# Minibinder substitutions against a RidA family protein

Target, a RidA family protein from Pseudomonadota: MSDIQYVETSPRYSKAVIHGDTVYLAGQVADDPGGTVQDQMRQILAQIDALLARCGTDKSRLLSAMVLLKDMRDLEAINPLWDAWVVPGRAPTRTPSEARLALPGYLVEVQVTAAR

Starting minibinder, 63 residues: VSQERINRVKRVIHFALEYVEDEGGRAGLLRALRIIDGVSEEEMRAIEAFVKALWKEVQERYQ

This is the structural model for those sequences.
Amino acid sequence: MSDIQYVETSPRYSKAVIHGDTVYLAGQVADDPGGTVQDQMRQILAQIDALLARCGTDKSRLLSAMVLLKDMRDLEAINPLWDAWVVPGRAPTRTPSEARLALPGYLVEVQVTAAR
Amino acid sequence: VSQERINRVKRVIHFALEYVEDEGGRAGLLRALRIIDGVSEEEMRAIEAFVKALWKEVQERYQ
Repeated sequence: MSDIQYVETSPRYSKAVIHGDTVYLAGQVADDPGGTVQDQMRQILAQIDALLARCGTDKSRLLSAMVLLKDMRDLEAINPLWDAWVVPGRAPTRTPSEARLALPGYLVEVQVTAAR
Repeated sequence: VSQERINRVKRVIHFALEYVEDEGGRAGLLRALRIIDGVSEEEMRAIEAFVKALWKEVQERYQ
């Protein structure tokens, strides 16, 4: 039976959950939403890097990504950041979609899973 | 203190004002808006810390 490990847990949610060889991250939003969608995306990618490292893995082992945008027209603005960030030949599956995010300041949210 | 930094903080204050209900928190945010254009570097860091703390509290309610 595989253990379930919980990382950075509050009463409502965990920032990451590890089950067997798979890591599930909570959707990431910028800690400071005051800037542009690019500014928010940079924060999110750094947060993902840090959380994956906490879980003993990294972005070369990504499995899936959901990219939620307040405005789908912003996809072209964040794609260069995404493209520079992913490991060549190791890009995860990716679903970009428009969504009303939890708070009005959020322009982008990214949820990933990774192998450990 | 650059105008870009001021504008970024103002946007977060306005986001927070949509959700912060506590009278003290709201008063602090409104005061920050009144003074932010003329504050020292030290005063700006204090405003940023205050706004960040309130915004984090809002984020936690919606996460």

The site consisted mostly of target loops. On binder helix 1, R8 formed a salt bridge with target D39, R11 hydrogen-bonded to the backbone of target G34, and V12, F15 and Y19 covered target P33 and L103 to G105. On helix 3, W55, V58 and Y62 gathered around target L103, while Q59 hydrogen-bonded to target A30 and Y106. The binder's last few residues reached target R12, Y13 and G27.

All structures and binding changes here came from computational prediction, and none was measured.

## 1. F15Y, L30K, S40N

With F15Y, L30K and S40N applied to the binder, predicted binding stayed about flat. Y15 lay against target P33 and G105 as F15 had, suggesting room for the added hydroxyl. Positions 30, in helix 2, and 40, in a loop, made no lasting target contact before or after. Binder W55 lost its packing against target Y106. The starting design remained the parent sequence, the best so far and the basis for the next mutant.

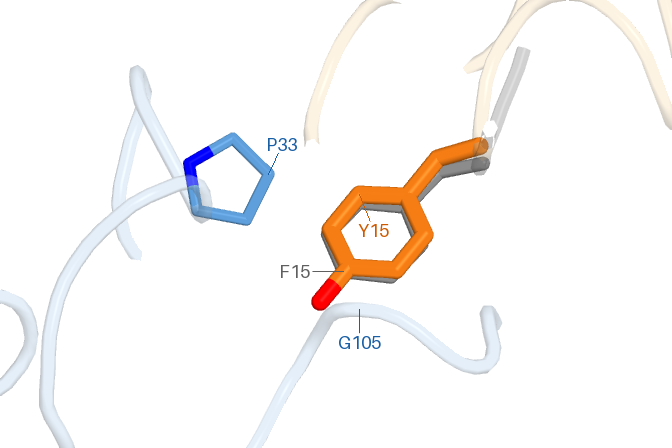
F15Y beside target P33 and G105, with the old side chain in gray, the new one in orange and target residues in blue. Dashes in these pictures mark polar contacts in a single prediction; the discussion ignores those that don't recur across predictions.

## 2. E18Y, Y19F, Q63K

E18Y, Y19F and Q63K rendered the binder less potent than the parent sequence in the prediction. Originally, E18 grazed target P104, Y19 rested on target L103 and P104, and the terminal Q63 met target Y13 and hydrogen-bonded to the G27 backbone. The mutant could not be placed reliably, so the effect of trading that amide for a charge, or of either helix 1 substitution, was unknown.

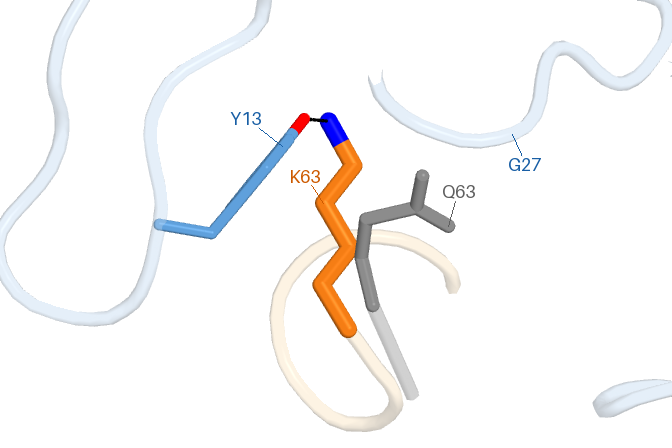
Q63K with target Y13 and G27.

## 3. R11D, F15N, Q63V

The computed affinity for R11D, F15N and Q63V showed a decline from the parent sequence. No dependable bound structure emerged. The substitutions removed the arginine that bonded to target G34, the ring covering target P33 and G105, and the amide that bonded to target G27. Any of these losses could have contributed.

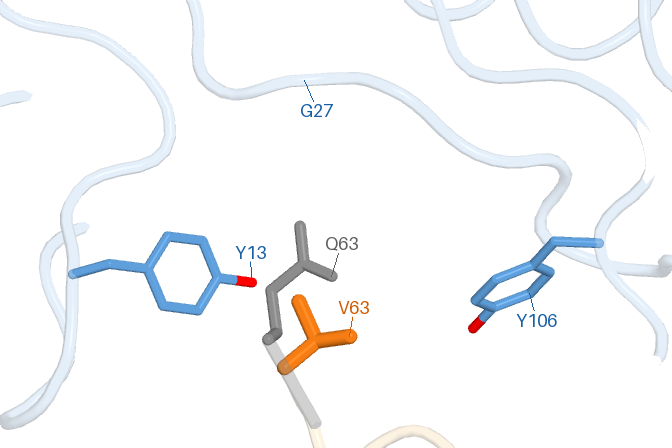
Q63V with target Y13, G27 and Y106.

## 4. Y19F, Q59I, Y62M

When Y19F, Q59I and Y62M were introduced, binding was predicted to go down. An isoleucine side chain could not supply the hydrogen bonds that Q59 made to target Y106 and the A30 backbone. Both replaced tyrosines had leaned on target L103. The mutant's position was too uncertain to show whether the new nonpolar side chains found contacts of their own.

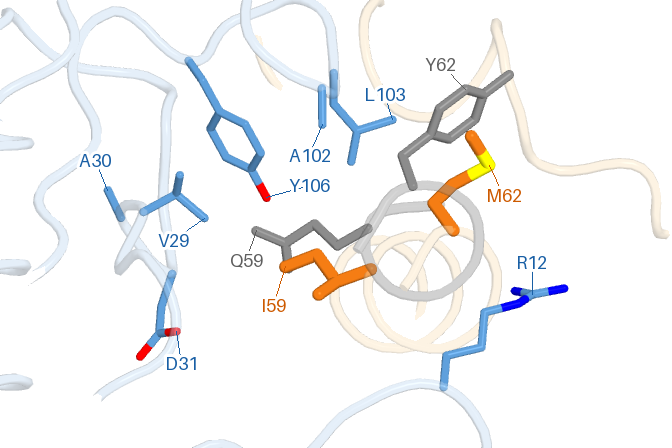
Q59I and Y62M with target V29, A30, L103 and Y106.

## 5. F15L, V58Q, Q63N

F15L, V58Q and Q63N were expected to leave the binder less potent than the parent sequence. The prediction settled on no clear binding arrangement. Chemically, V58Q put a polar amide where valine had met target L103, F15L removed the ring over target P33, and Q63N shortened the residue that reached target G27. Each was a plausible cost.

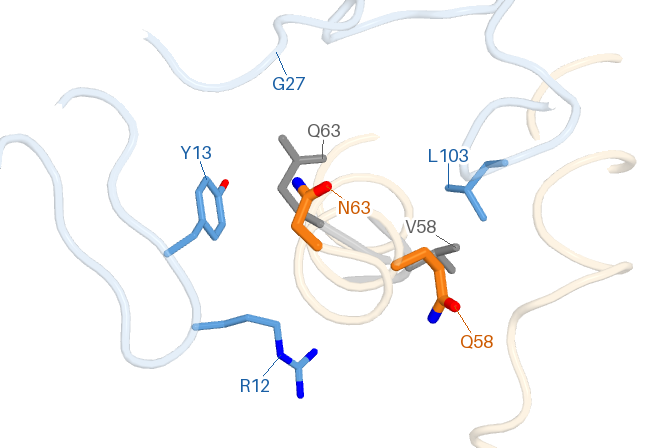
Q63N and V58Q with target R12, Y13, G27 and L103.

## 6. E18V, Y62D, Q63N

For E18V, Y62D and Q63N, modelled affinity fell below that of the parent sequence. Y62D put a carboxylate in place of a ring that had touched the nonpolar target L103, probably a poor match. E18V also removed a charge near target P104, and Q63N again shortened the last side chain. Without a trustworthy complex, the cause stayed open.

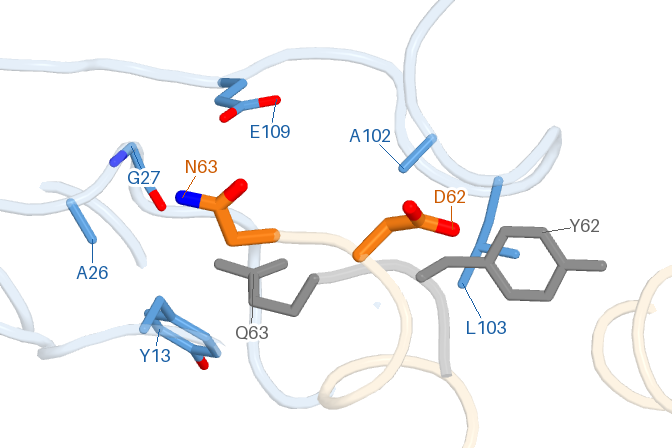
Q63N and Y62D with target Y13, G27, L103 and E109.

## 7. H14G, Q59Y, E60D, Y62S

With H14G, Q59Y, E60D and Y62S in place, predicted binding went up. Position 59, on helix 3, exchanged its hydrogen bonds for packing against target V29, L103 and Y106, and binder W55 gained a hydrogen bond to target Y106. S62 still touched target L103. D60 only brushed target R12 and Y13, without the backbone hydrogen bond of E60, and position 14 stayed out of steady contact.

An aromatic ring among those largely nonpolar target side chains was a likely source of the gain, although no mutant isolated it. All four substitutions entered the parent sequence.

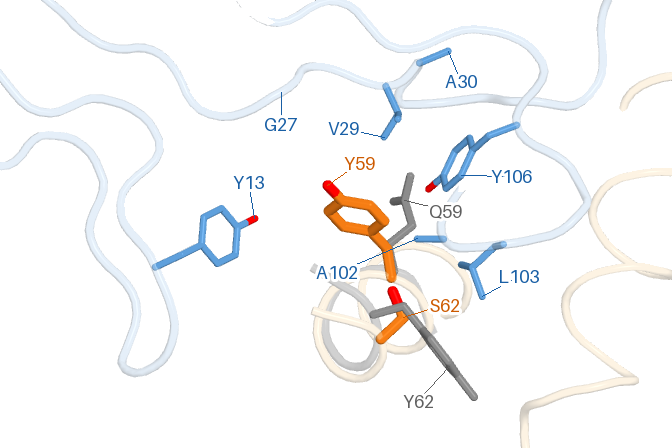
Q59Y and Y62S with target V29, A30, L103 and Y106.

## 8. Y59V, D60V, R61S

Y59V, D60V and R61S made the binder less potent, as modelled, than the new parent sequence. V59 reached target L103 but not V29 or Y106, suggesting that valine was too small to replace the ring. V60 had no stable contact, position 61 lost its backbone hydrogen bond to target R12, and W55 lost its bond to target Y106. New hydrogen bonds from binder Q63 to target R12 and Y13 apparently did not compensate.

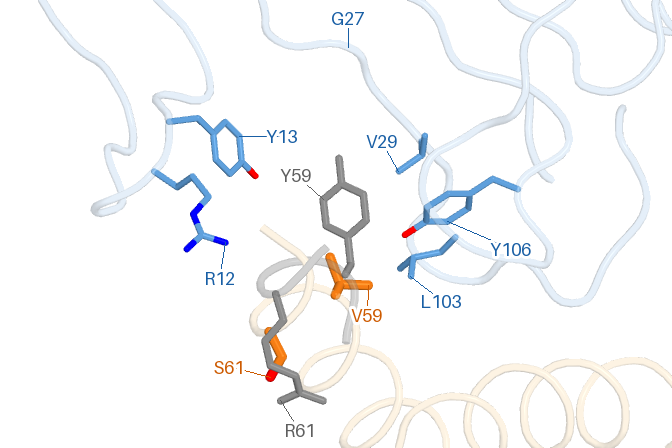
Y59V and R61S with target R12, V29, L103 and Y106.

## 9. L30K, Y59Q, S62Y

The affinity prediction for L30K, Y59Q and S62Y was a decline from the parent sequence. Restored Q59 hydrogen-bonded to target A30 and Y106 again but lacked the tyrosine's packing, and binder W55 lost both its bond to and its packing against target Y106. Y62 met target L103 as serine had. Since K30 made no steady contact, the two reversions were the likelier cause.

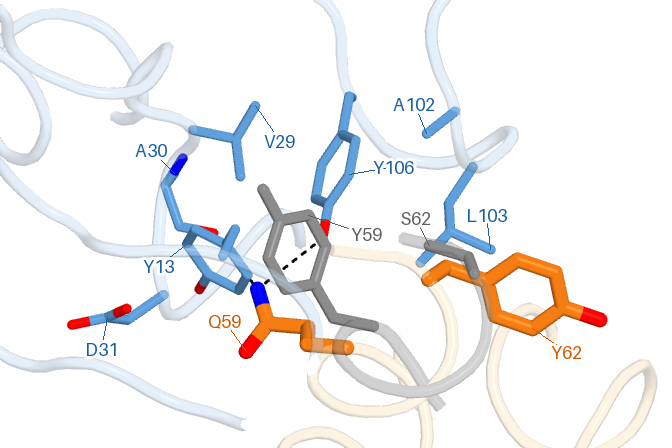
Y59Q and S62Y with target V29, A30, L103 and Y106.

## 10. Y19D, S62N, Q63H

Once Y19D, S62N and Q63H were applied, computed binding dropped. D19 gave up the contacts with target L103 and P104, a nonpolar surface that probably offered little to a short, charged side chain. N62 stayed on target L103, while position 63 moved from target Y13 to A102. Binder Y59 gained a hydrogen bond to target Y13 but came away from target L103.

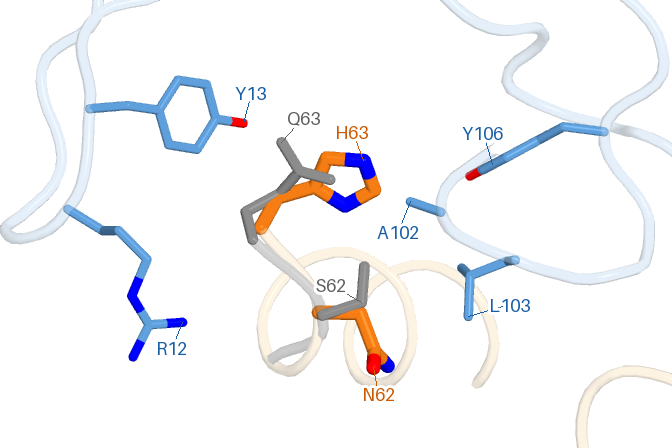
Q63H and S62N with target Y13, A102 and L103.

## 11. R8K, D60P, R61Q

R8K, D60P and R61Q were predicted to render the binder far less potent than the parent sequence. No reliable placement was found. Proline may have distorted the end of helix 3, where the R61 backbone bonded to target R12. Lysine kept the charge of R8 but might not have reproduced its salt bridge with target D39.

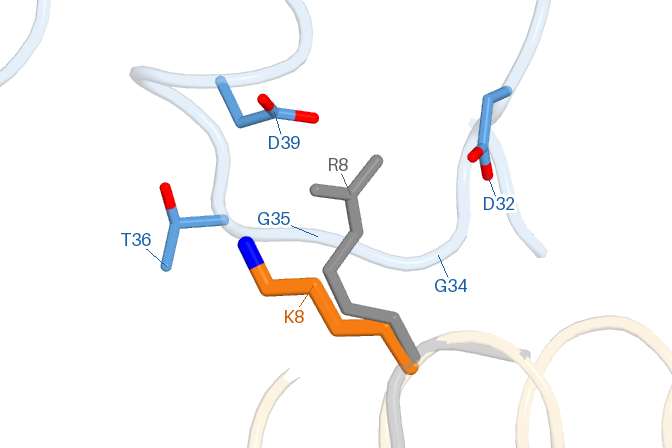
R8K, overlaid on the parent's pose, with target D32, G34 and D39.

## 12. Y19V, I35V, E57R

Predicted affinity with Y19V, I35V and E57R showed a large improvement over the parent sequence. The smaller V19 kept contact with target P104 while leaving L103, and binder E18 now settled against target P104. Positions 35 and 57 had no persistent target contact in either form. Valine may have let helix 1 fit this loop better, but the modest contact changes did not fully explain so large a gain. All three substitutions were carried forward.

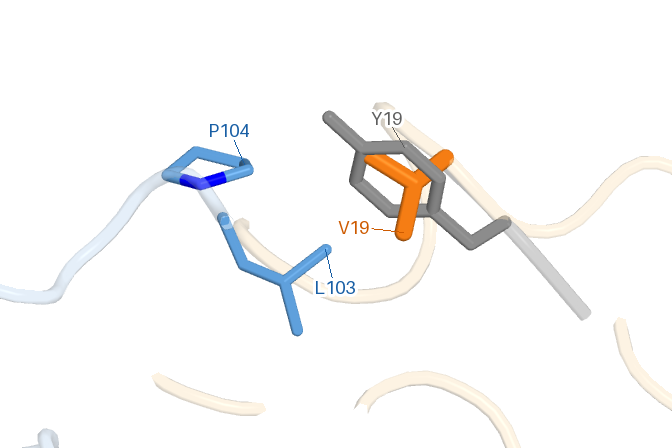
Y19V with target L103 and P104.

## 13. R31L, Y59Q, S62Y

When R31L, Y59Q and S62Y were made, modelled binding went down sharply. Position 31, in helix 2, had no steady contact, and position 62 stayed on target L103. As in mutant 9, Q59 regained its hydrogen bonds at the expense of packing, and W55 lost its bond to target Y106. Two declines with different accompanying substitutions supported the Y59 and S62 pair, without separating its members.

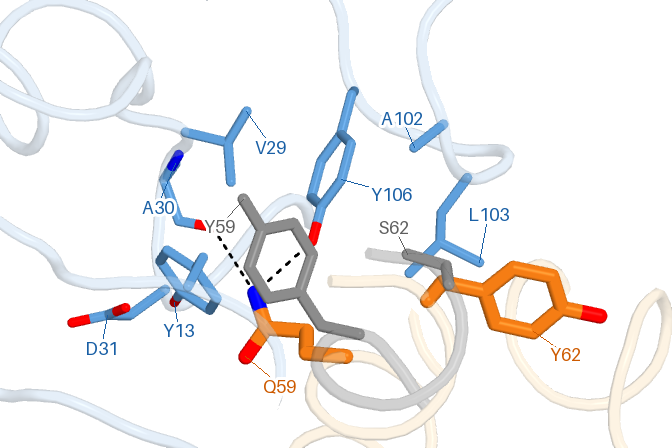
Y59Q and S62Y beside target V29, A30, L103 and Y106.

## 14. L30E, V58L, R61K

L30E, V58L and R61K yielded a binder expected to be more potent than the parent sequence. The contact partners did not change: L58 lay against target L103, the K61 backbone bonded to target R12, and E30 made no lasting contact. The longer leucine may have fitted target L103 more snugly, though the contacts did not establish a cause. This mutant became the parent sequence.

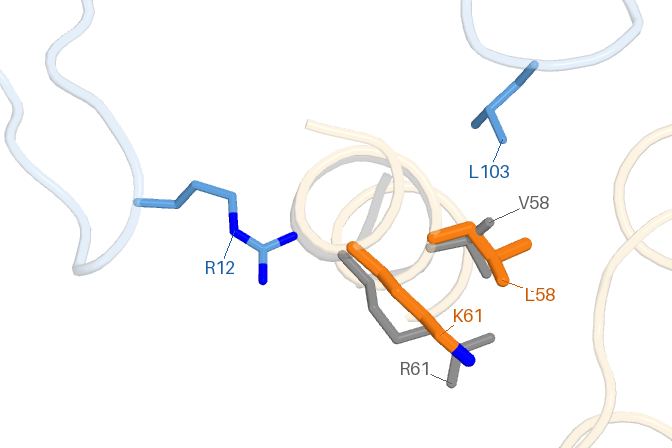
R61K and V58L with target R12 and L103.

## 15. R11E, L58I, S62M

For R11E, L58I and S62M, computed affinity declined steeply from the parent sequence. I58 and M62 both still touched target L103, and the hydrogen bond from position 11 shifted from the backbone of target G34 to G35. These small changes left the drop largely unexplained. Possibly E11 was repelled by the acidic surface around target D32 and D39, or the new side chains fitted less well around target L103.

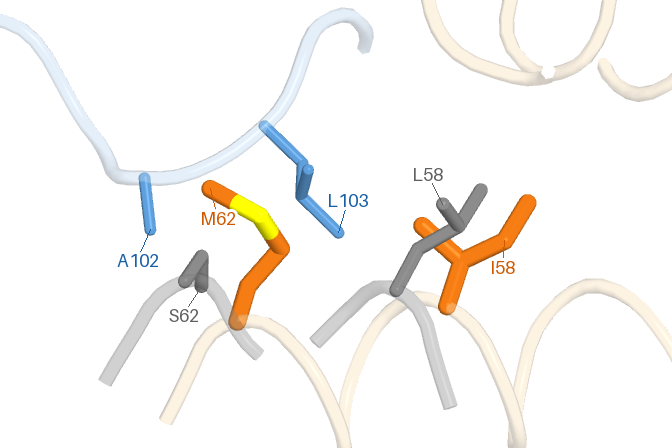
S62M and L58I with target A102 and L103.

## 16. F15D, E18D, S62A, Q63M

With F15D, E18D, S62A and Q63M applied, binding was predicted to fall greatly. In the parent sequence, F15 spanned target P33, P104 and G105. D15 no longer reached P33, and the shorter D18 only skimmed target P104. Replacing a ring with a charge beside these prolines was a likely penalty. Meanwhile, A62 shifted from target L103 to A102, M63 stayed on target Y13, and W55 picked up contact with target G105.

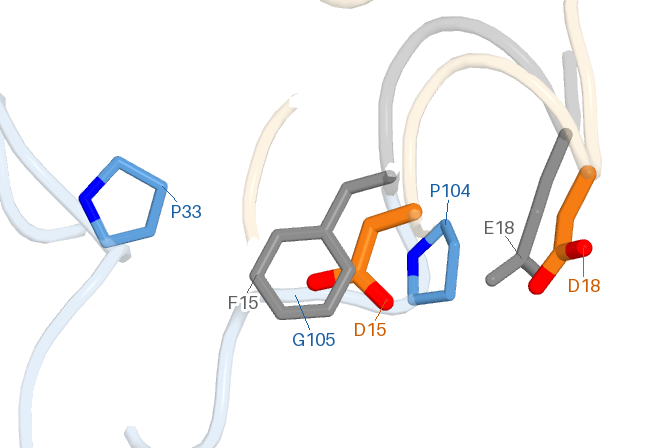
F15D and E18D with target P33, P104 and G105.

## 17. R8E, F15W, L58Y, Q63E

R8E, F15W, L58Y and Q63E left the binder, by prediction, much less potent than the parent sequence. The parent's R8 formed salt bridges with target D32 and D39, so reversing its charge probably brought repulsion. Larger side chains at 15 and 58 might also have crowded target P33 and L103, and E63 added a charge near target Y13. The complex was too uncertain to test these ideas.

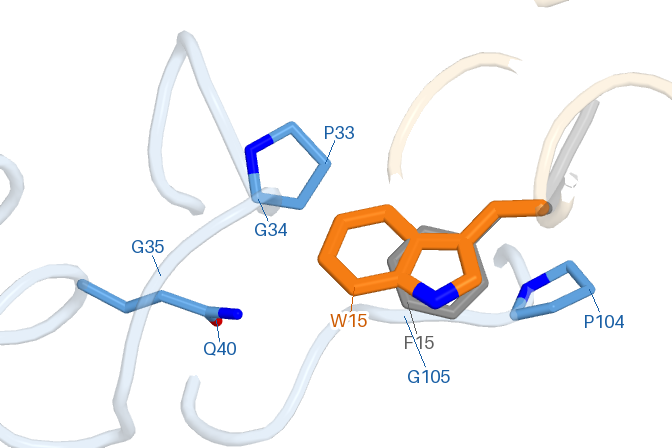
F15W, overlaid on the parent's pose, with target P33, P104 and G105.

## 18. F15Y, V19P, L58F, K61Y

The modelled affinity for F15Y, V19P, L58F and K61Y lay far below that of the parent sequence. No convincing bound arrangement was obtained. F15Y had been tolerated in mutant 1, albeit in another background, which cast more suspicion on the rest. P19 could have disturbed helix 1 beside target P104, while rings at 58 and 61 may have fitted poorly near target L103 and R12.

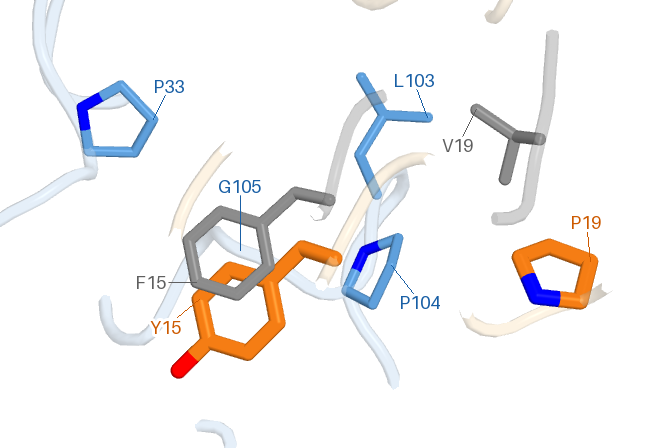
F15Y and V19P with target P33, L103, P104 and G105.

## The resulting design

The best design was mutant 14: VSQERINRVKRVIGFALEVVEDEGGRAGLERALRVIDGVSEEEMRAIEAFVKALWKRLYDKSQ

It combined H14G, Q59Y, E60D and Y62S from mutant 7, Y19V, I35V and E57R from mutant 12, and its own L30E, V58L and R61K. It was predicted to bind far better than the starting design, with a confidently modelled interface.

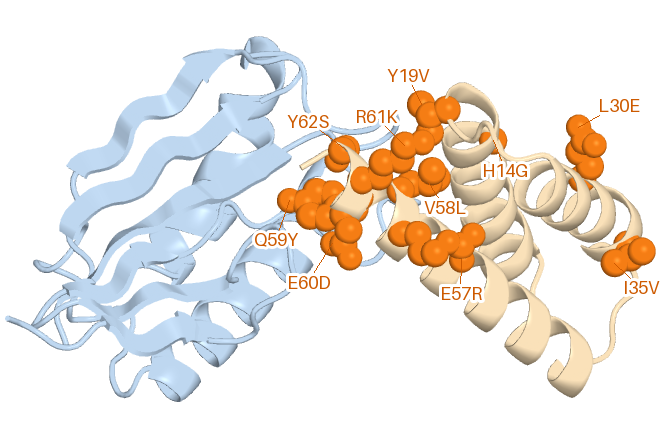
The whole final complex, with the target in pale blue, the binder in pale orange and side chains that differ from the start as orange spheres.

## What the target wanted from a binder

The predictions favored nonpolar cover for target P33, L103, P104 and Y106. On helix 3, this meant W55, leucine at 58 and a tyrosine at 59 that also reached target V29, paired with serine at 62. On helix 1, it meant V12, a phenylalanine-sized ring at 15 and a compact valine at 19, with E18 alongside target P104. Binder V12 and W55 were never varied, so only their contacts supported them.

At the edges, the favored design kept R8 facing target D32 and D39, and R11 at the target G34 backbone. The K61 backbone held target R12, while D60 and Q63 met target Y13.

The predictions disfavored mutants with acidic residues at 8, 11, 15 or 19, proline in either contacting helix, glutamine or an aromatic residue at 58, or a smaller replacement for Y59. Because substitutions always came in groups, each of these preferences remained an inference.